Q: The target is 2-amino-4-hydroxy-6-hydroxymethyldihydropteridine diphosphokinase from Oceanospirillaceae.

Target sequence: MSQRIFLGLGSNIDAERHLRQGIDTLAQRYRLIQESPWYASPAVGFDGPEFINLVVVIEASDSPAALAKALKQIEFDFGRPKNASKYSSRALDIDILLIDDLCGSWPTDYGTLTLPRDDIWRYAFVLRPLLDIAPHAHCPLRQQPLSLDWPALSEQPLRQLTPAWQPCSAQA

Starting minibinder: MRPNERILERKDYRYTVRGVTVAGALLKVEGRRIFLEVFVRMPSGRTFSFSISLRSLRRLGFSADADLAEFRRVISRYILAI

Predicted starting complex, target first:
Amino acid sequence: MSQRIFLGLGSNIDAERHLRQGIDTLAQRYRLIQESPWYASPAVGFDGPEFINLVVVIEASDSPAALAKALKQIEFDFGRPKNASKYSSRALDIDILLIDDLCGSWPTDYGTLTLPRDDIWRYAFVLRPLLDIAPHAHCPLRQQPLSLDWPALSEQPLRQLTPAWQPCSAQA
Amino acid sequence: MRPNERILERKDYRYTVRGVTVAGALLKVEGRRIFLEVFVRMPSGRTFSFSISLRSLRRLGFSADADLAEFRRVISRYILAI
Repeated sequence: MSQRIFLGLGSNIDAERHLRQGIDTLAQRYRLIQESPWYASPAVGFDGPEFINLVVVIEASDSPAALAKALKQIEFDFGRPKNASKYSSRALDIDILLIDDLCGSWPTDYGTLTLPRDDIWRYAFVLRPLLDIAPHAHCPLRQQPLSLDWPALSEQPLRQLTPAWQPCSAQA
Repeated sequence: MRPNERILERKDYRYTVRGVTVAGALLKVEGRRIFLEVFVRMPSGRTFSFSISLRSLRRLGFSADADLAEFRRVISRYILAI
């Protein structure tokens, strides 16, 4: 029937507005189950605005490849160039972190989607918000609680924000 | 294949839908995890595989001794809808 899907969202261009609009767009298409606290971190590799990141949980029945296509189209609607550089600013990034406990690589029109996404155990701006809403999450590939990865990431610069508004699902 | 994985059973789950072929599956164990690895061929000839735990499959009504029809009903969701 439906799948539990963790998405990482990020922005550094008018970030609070674009992230709110991105979450609202997702909630129009999918059932939004949870939203994490929002986090700021410094731009890496250039002088620029801070990035703001969060994690949401949605419920959807799309295949992994179909989901990747739909989310890429949402990013394009927010002005993402098809060949955006590593160091370019982003109005909205949406990354698929987990789909249930699937492990593998799916071909998509925009490259290979690999699940679980390894950013989960590499970056505090992914892991911290994920653990806030799923403190007992287990990595299906590495067969260990994701909370065990936090000490190694805890010194990465990260600041929790109080959003200017409450996104939809605040009652969850 | 990961060093601590063992194949418990080779499942003759084969079918084609919209040019996408499930070419088989392996029931595997790694430590205490039992999971199904599913092998897929696209119409282009490109192949990939994915795995899902038996626990997650049971939430979808699948059992380790499921027949092809039950397998197809459960697994097609991960390869269709493009």

A: All structures and binding effects here are inferred by computation rather than observed.

Q: Ile79, in the binder's second helix, has no lasting contact with the target. What does Ile79Phe do?

A: Computed binding stays about level, so the starting design remains the parent. Phe79 rests against target Leu102, and its backbone hydrogen-bonds to target Trp106. However, binder Tyr78 trades Leu102 for target Ser61, and binder Arg77 lets go of target Met1. The gains and losses may cancel.

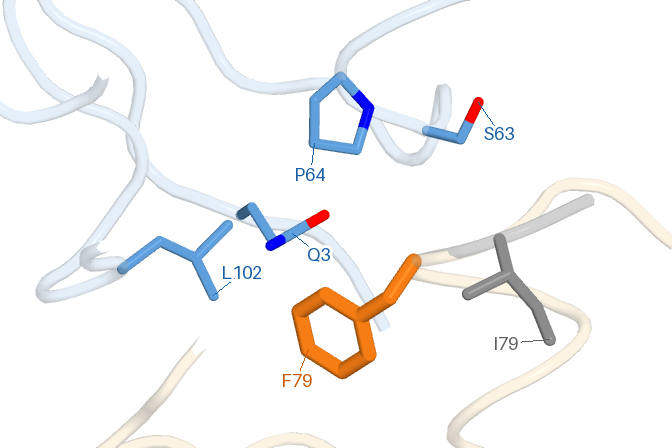
Binder Ile79Phe near target Ser63, Pro64 and Leu102, with the old side chain gray, the new one orange and target residues blue. Each close-up shows one of several predicted models, with close polar atoms joined by dashes; a bond that most other predictions lack is treated as absent in the text.

Q: The next design combines Arg46Tyr, Arg59Lys, Arg77Ser and Leu80Asn. On the target, Arg46 touches Pro107 and hydrogen-bonds to Thr112, Arg59 grazes Asp100, Arg77 holds Met1, and the Leu80 backbone bonds to Ser63. How does it fare?

A: It is expected to be a weaker binder and is set aside. No reliable placement emerges. Shortening Arg77 and replacing Arg46 could remove long-reaching hydrogen bonds, but the mutations cannot be judged separately.

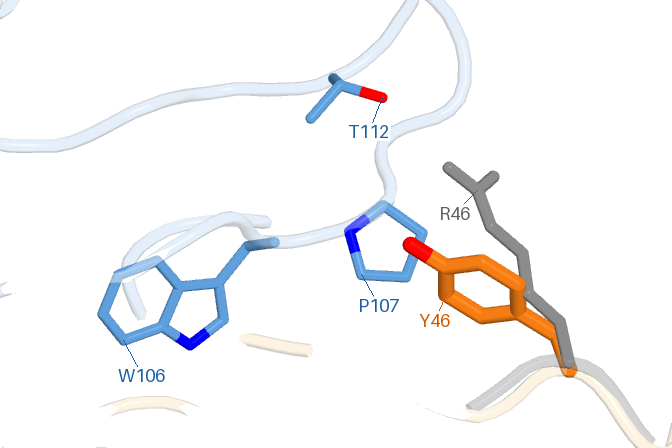
Binder Arg46Tyr with target Trp106, Pro107 and Thr112.

Q: Ile52, in the binder's fourth strand, lies against target Leu102. What about Ile52Thr?

A: Computed binding goes down, and the parent stays. The binding mode becomes uncertain. Threonine keeps isoleucine's branched shape with less nonpolar surface, a loss that this particular parent may be unable to absorb.

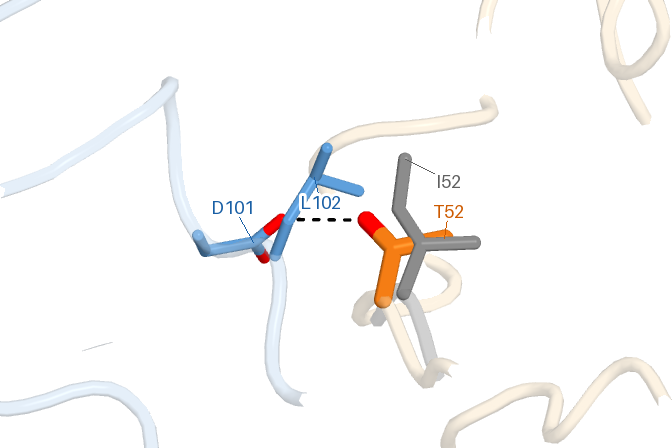
Binder Ile52Thr beside target Asp101 and Leu102.

Q: The binder's terminal Ile82 brushes target Ser63 and Ala66. What happens with Ile82Pro?

A: The mutation is expected to enhance affinity, and this design becomes the parent. Pro82 settles against Ala65, Ala66 and Lys69 of the target, while binder Arg2 gains a hydrogen bond to the backbone of target Leu141. A compact, rigid ring may fit this helical surface better than a floppy tail.

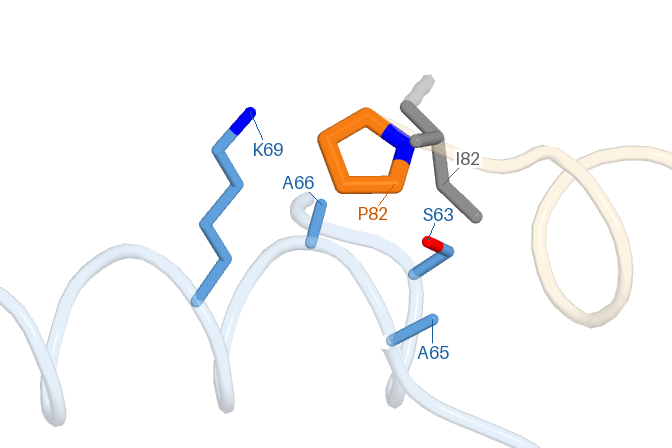
Binder Ile82Pro with target Ser63, Ala65, Ala66 and Lys69.

Q: Binder Ser53 hydrogen-bonds to target Asp101 through both backbone and side chain, while Arg55 has no regular partner on the target. What comes of Ser53Lys with Arg55Tyr?

A: Computed binding falls sharply, so neither is kept. The complex cannot be modelled with confidence. Lysine might seem a good match for aspartate, but it is probably too long to reproduce serine's close bond. Tyr55 may also contribute.

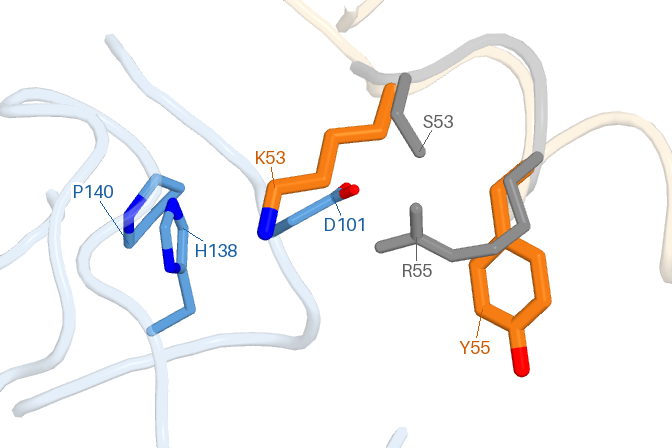
Binder Ser53Lys and Arg55Tyr with target Asp101, His138 and Pro140.

Q: Consider Arg33Gln, Phe50Gln, Ser53Asp and Leu80Gln. The old residues meet target Gln143, Trp106, Asp101 and Ser63, respectively, the last through the binder's backbone. What is the result?

A: This design is expected to be a much weaker binder and is dropped. It has no dependable docked arrangement. Asp53 would put a negative charge beside target Asp101, and Gln50 would remove an aromatic partner for target Trp106. Both are plausible causes, though neither is isolated.

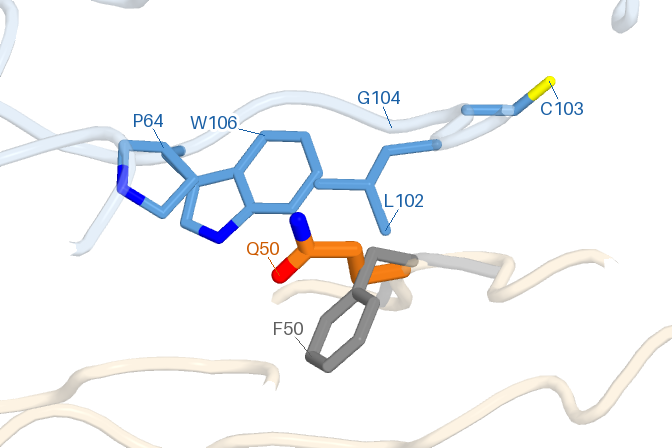
Binder Phe50Gln with target Leu102, Cys103, Gly104 and Trp106.

Q: Neither Pro3 nor Ile79 of the binder consistently touches the target. How does Pro3Arg with Ile79Phe compare?

A: Computed binding goes up substantially, and both mutations are carried forward. Phe79 again meets target Leu102 and bonds through its backbone to Trp106. Binder Leu60 and Tyr78 gain target Gln3 and Ser61, respectively, and the binder's Ala81 backbone bonds to Ser63. Binder Arg2 and Arg77 release target Leu141 and Met1.

Arg3 has no stable target contact. Since Ile79Phe alone was neutral earlier, the gain may come from Arg3 acting indirectly, or from Phe79 working together with Arg3 or Pro82.

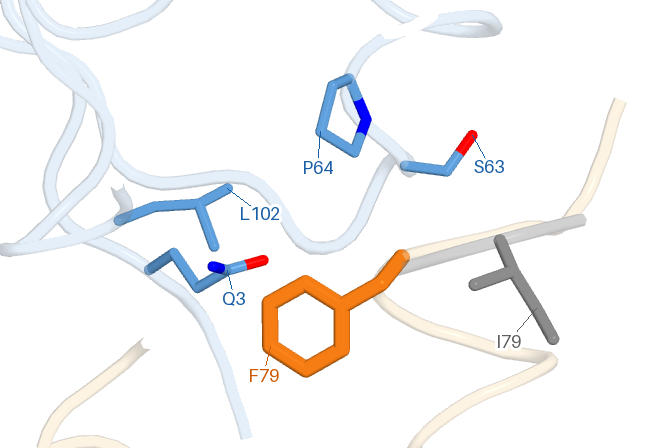
Binder Ile79Phe with target Gln3, Ser63, Pro64 and Leu102.

Q: Now take Met1Tyr, Phe48Thr, Gly61Phe and Tyr78Leu. Binder Met1 and Gly61 only skim target Arg142 and Met1, respectively. Phe48 lies on target Trp106 and Pro107, and Tyr78 on target Ser61. What follows?

A: The set is expected to reduce affinity greatly, leaving the parent unchanged. Its position on the target is unresolved. Threonine probably cannot cover the tryptophan and proline rings as Phe48 does, and bulk in place of Gly61 could strain the binder, but the blame cannot be assigned.

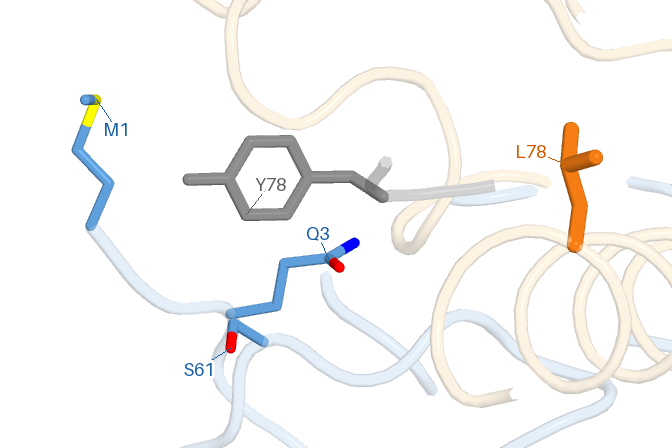
Binder Tyr78Leu with target Met1, Gln3 and Ser61.

Q: In the current parent, binder Ile52 still rests against target Leu102. What does Ile52Thr do here?

A: This time computed binding goes up, and Thr52 joins the parent. It retains the contact with Leu102 and adds a hydrogen bond to target Asp101, suiting a spot where nonpolar and acidic residues adjoin. Perhaps Phe79, now also covering Leu102, makes the smaller side chain affordable. The same mutation can have opposite predicted effects in different backgrounds.

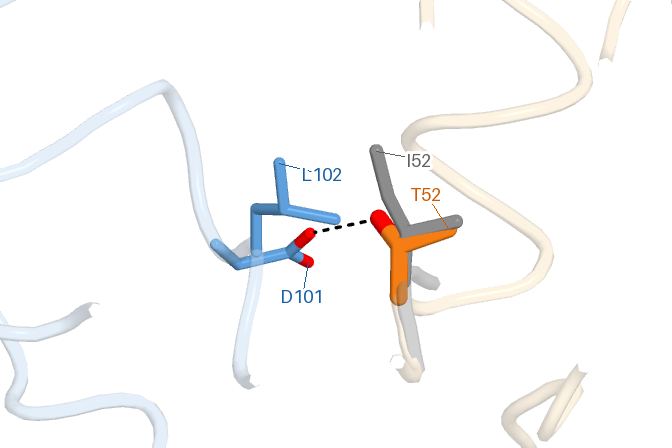
Binder Ile52Thr next to target Asp101 and Leu102.

Q: What about Phe50Tyr, Arg59Asp, Leu60Met and Leu80Ile together? On the target, Phe50 contacts Leu102 and Trp106, Arg59 forms a salt bridge with Asp100, Leu60 meets Gln3, and Leu80 lightly touches Ser63 and Trp106.

A: A far weaker binder is expected, and the design is discarded. No trustworthy complex results. Arg59Asp is a natural suspect because it turns attraction to Asp100 into repulsion, although the other mutations may share responsibility.

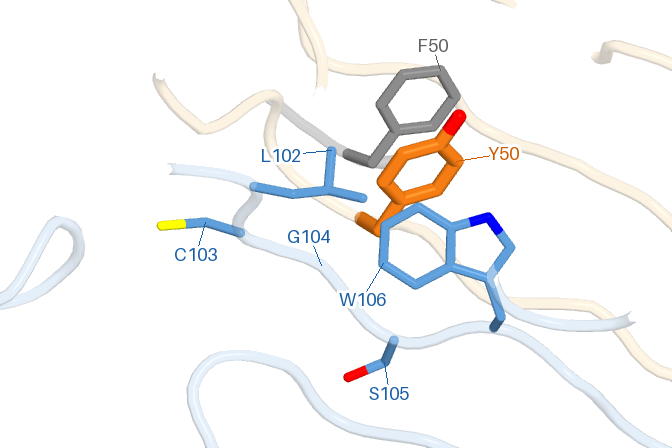
Binder Phe50Tyr with target Leu102, Gly104 and Trp106.

Q: Ser56, in the binder's first helix, hydrogen-bonds to target Asp101. How does Ser56Tyr fare?

A: Computed binding drops steeply, so serine stays. The binder no longer has a well-defined place on the target. Tyrosine keeps a hydroxyl but carries it much farther out, on a ring that probably cannot fit so close to Asp101.

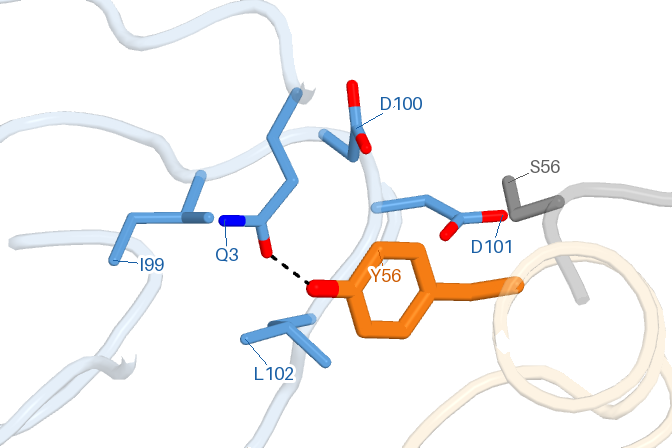
Binder Ser56Tyr with target Asp100, Asp101 and Leu102.

Q: Binder Phe79 sits against target Leu102, with its backbone bonded to Trp106. What is the effect of Phe79Asn?

A: It is expected to reduce affinity severely and is not adopted. The docking becomes uncertain. Asparagine has the same backbone groups, so the likely problem is the loss of nonpolar bulk, which both phenylalanine and the original isoleucine supply.

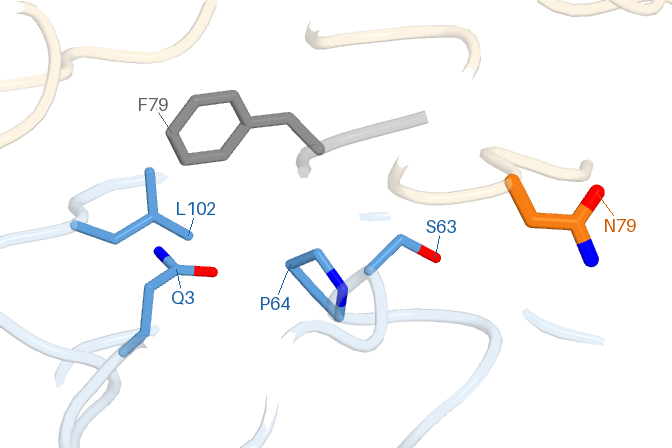
Binder Phe79Asn with target Ser63, Pro64 and Leu102.

Q: Binder loop residues Glu30 and Pro82 now make only glancing contact with target Gln143 and Ala66, respectively. What do Glu30Asp and Pro82Asn do?

A: Computed binding goes down a long way, and the parent stands. Asp30 has no persistent target partner, and Asn82 just brushes target Ser63 and Ala66. The binder shifts, with Leu60 losing target Gln3 and Arg77 losing hydrogen bonds to target Ser61. Proline's rigidity may have helped position the binder, but the old residues' faint contacts do not explain so large an effect.

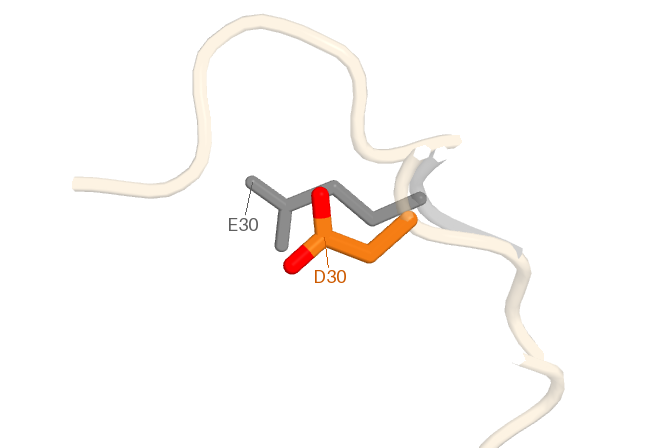
Binder Glu30Asp, with no target residue close enough to be drawn.

Q: Binder Ser51 pairs backbone to backbone with target Cys103, and Phe79 contacts target Leu102 and Trp106. What happens with Ser51Met and Phe79Glu?

A: The design is expected to be a much weaker binder, and both mutations are left behind. No convincing bound structure appears. Methionine could in principle keep the backbone pairing, whereas glutamate would put a charge against Leu102. That fits the Phe79Asn result, without clearing Met51.

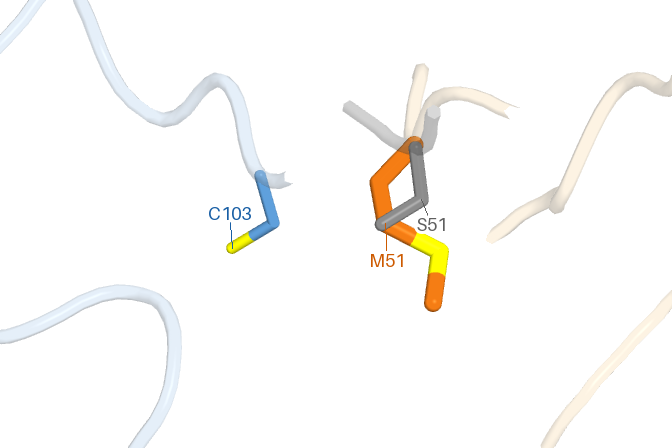
Binder Ser51Met beside target Cys103.

Q: Another design has Lys11Arg and Ala23Glu in the binder's first and second strands, plus Arg18Asp and Ile34Pro in its loops. None of the old residues maintains contact with the target. What is the outcome?

A: Together they are expected to enhance affinity greatly, and all pass into the parent. The new residues also stay off the interface. Elsewhere, binder Ser49 gains backbone pairing with target Ser105 and binder Leu60 reaches target Ser2, while binder Phe50 leaves Leu102. The mutations might steady the fold or adjust the pairing strand, but the contacts reveal neither the mechanism nor which mutation matters.

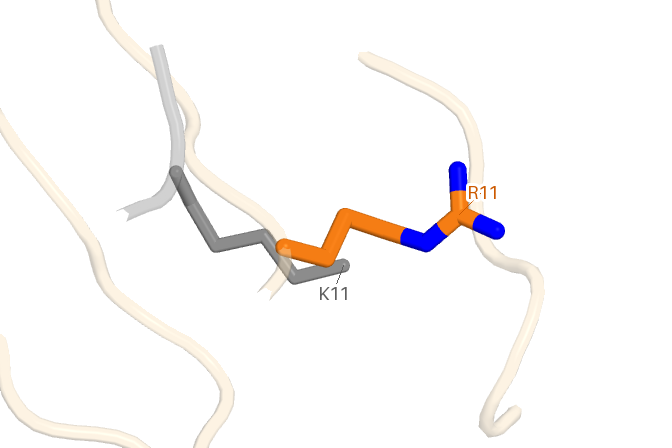
Binder Lys11Arg, with no target residue near enough to be shown.

Q: How about Ser49Lys, Ser56Ala, Tyr78Phe and Leu80Gln? On the target, Ser49 pairs with the Ser105 backbone, Ser56 bonds to Asp101, Tyr78 lies against Met1 and Ser61, and Leu80 grazes Ser63.

A: Computed binding is far lower, so the parent is retained. Lys49 only skims the target strand, Ala56 touches target Asp100 in place of bonding to Asp101, and Gln80 remains marginal. Phe78 takes over the Leu102 and Trp106 contacts from binder Phe79, and binder Ala81 loses its bond to target Ser63. Lost hydrogen bonds and a repositioned second helix may both contribute.

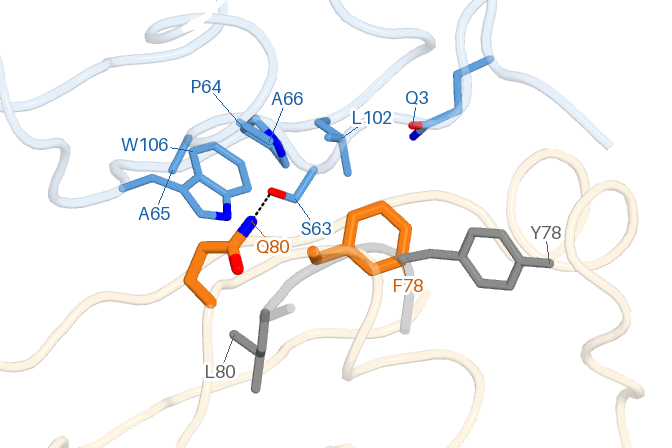
Binder Tyr78Phe and Leu80Gln with target Ser63, Ala66, Leu102 and Trp106.

Q: Binder Phe48 covers target Ser105, Trp106 and Pro107, and Phe50 also leans on Trp106. What do Phe48Trp and Phe50Tyr give?

A: They are expected to reduce affinity and are not kept. Trp48 still meets Trp106 and Pro107 but loses Ser105, while Tyr50 remains on Trp106. The larger ring and added hydroxyl find no new partners, suggesting that this patch depends on shape as well as aromatic character.

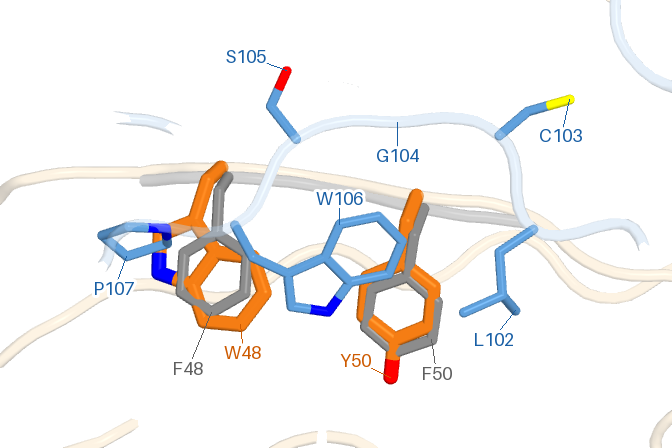
Binder Phe48Trp and Phe50Tyr with target Ser105, Trp106 and Pro107.

Q: Which design is best overall?

A: The one carrying Pro3Arg, Lys11Arg, Arg18Asp, Ala23Glu, Ile34Pro, Ile52Thr, Ile79Phe and Ile82Pro. It is expected to be a much stronger binder than the starting design, and its interface is modelled with confidence.

Final sequence: MRRNERILERRDYRYTVDGVTVEGALLKVEGRRPFLEVFVRMPSGRTFSFSTSLRSLRRLGFSADADLAEFRRVISRYFLAP

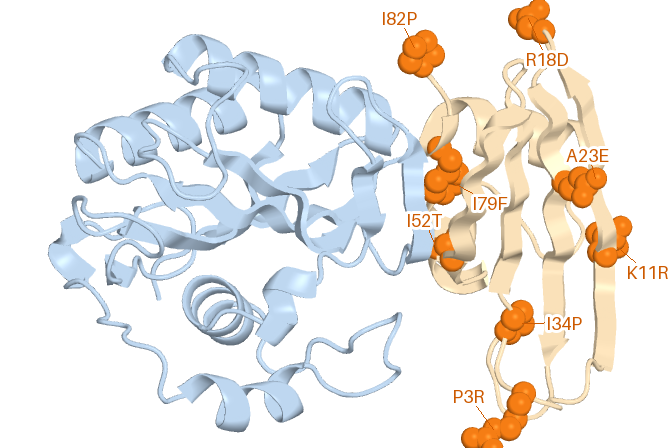
The whole final complex, with the target pale blue, the binder pale orange and side chains that differ from the start as orange spheres.

Q: What does this target want from a binder?

A: The predictions favor a strand that pairs with the target's own, through the backbones of binder Ser49 and Ser51 against target Ser105 and Cys103. Alongside it, they favor phenylalanines at binder positions 48 and 50 over target Trp106, with Phe48 and Arg46 reaching Pro107, and binder Phe79 against target Leu102.

The target's acidic loop appears to suit small hydroxyl side chains at binder positions 52, 53 and 56 around Asp101, and Arg59 opposite Asp100, though Thr52 helps only in the later background. Binder Leu60 and Tyr78 cover the target's N-terminus, with Tyr78 also meeting Ser61, while binder Ala81 bonds through its backbone to Ser63 and proline is favored at position 82.

The predictions most directly disfavor a bulky residue at binder position 56 and a polar one at 79. Combined mutations also caution against charge at 53, an acid at 59 and replacing the phenylalanines at 48 and 50. Residues away from the interface can matter too, so each mutation is best judged in the parent that will carry it.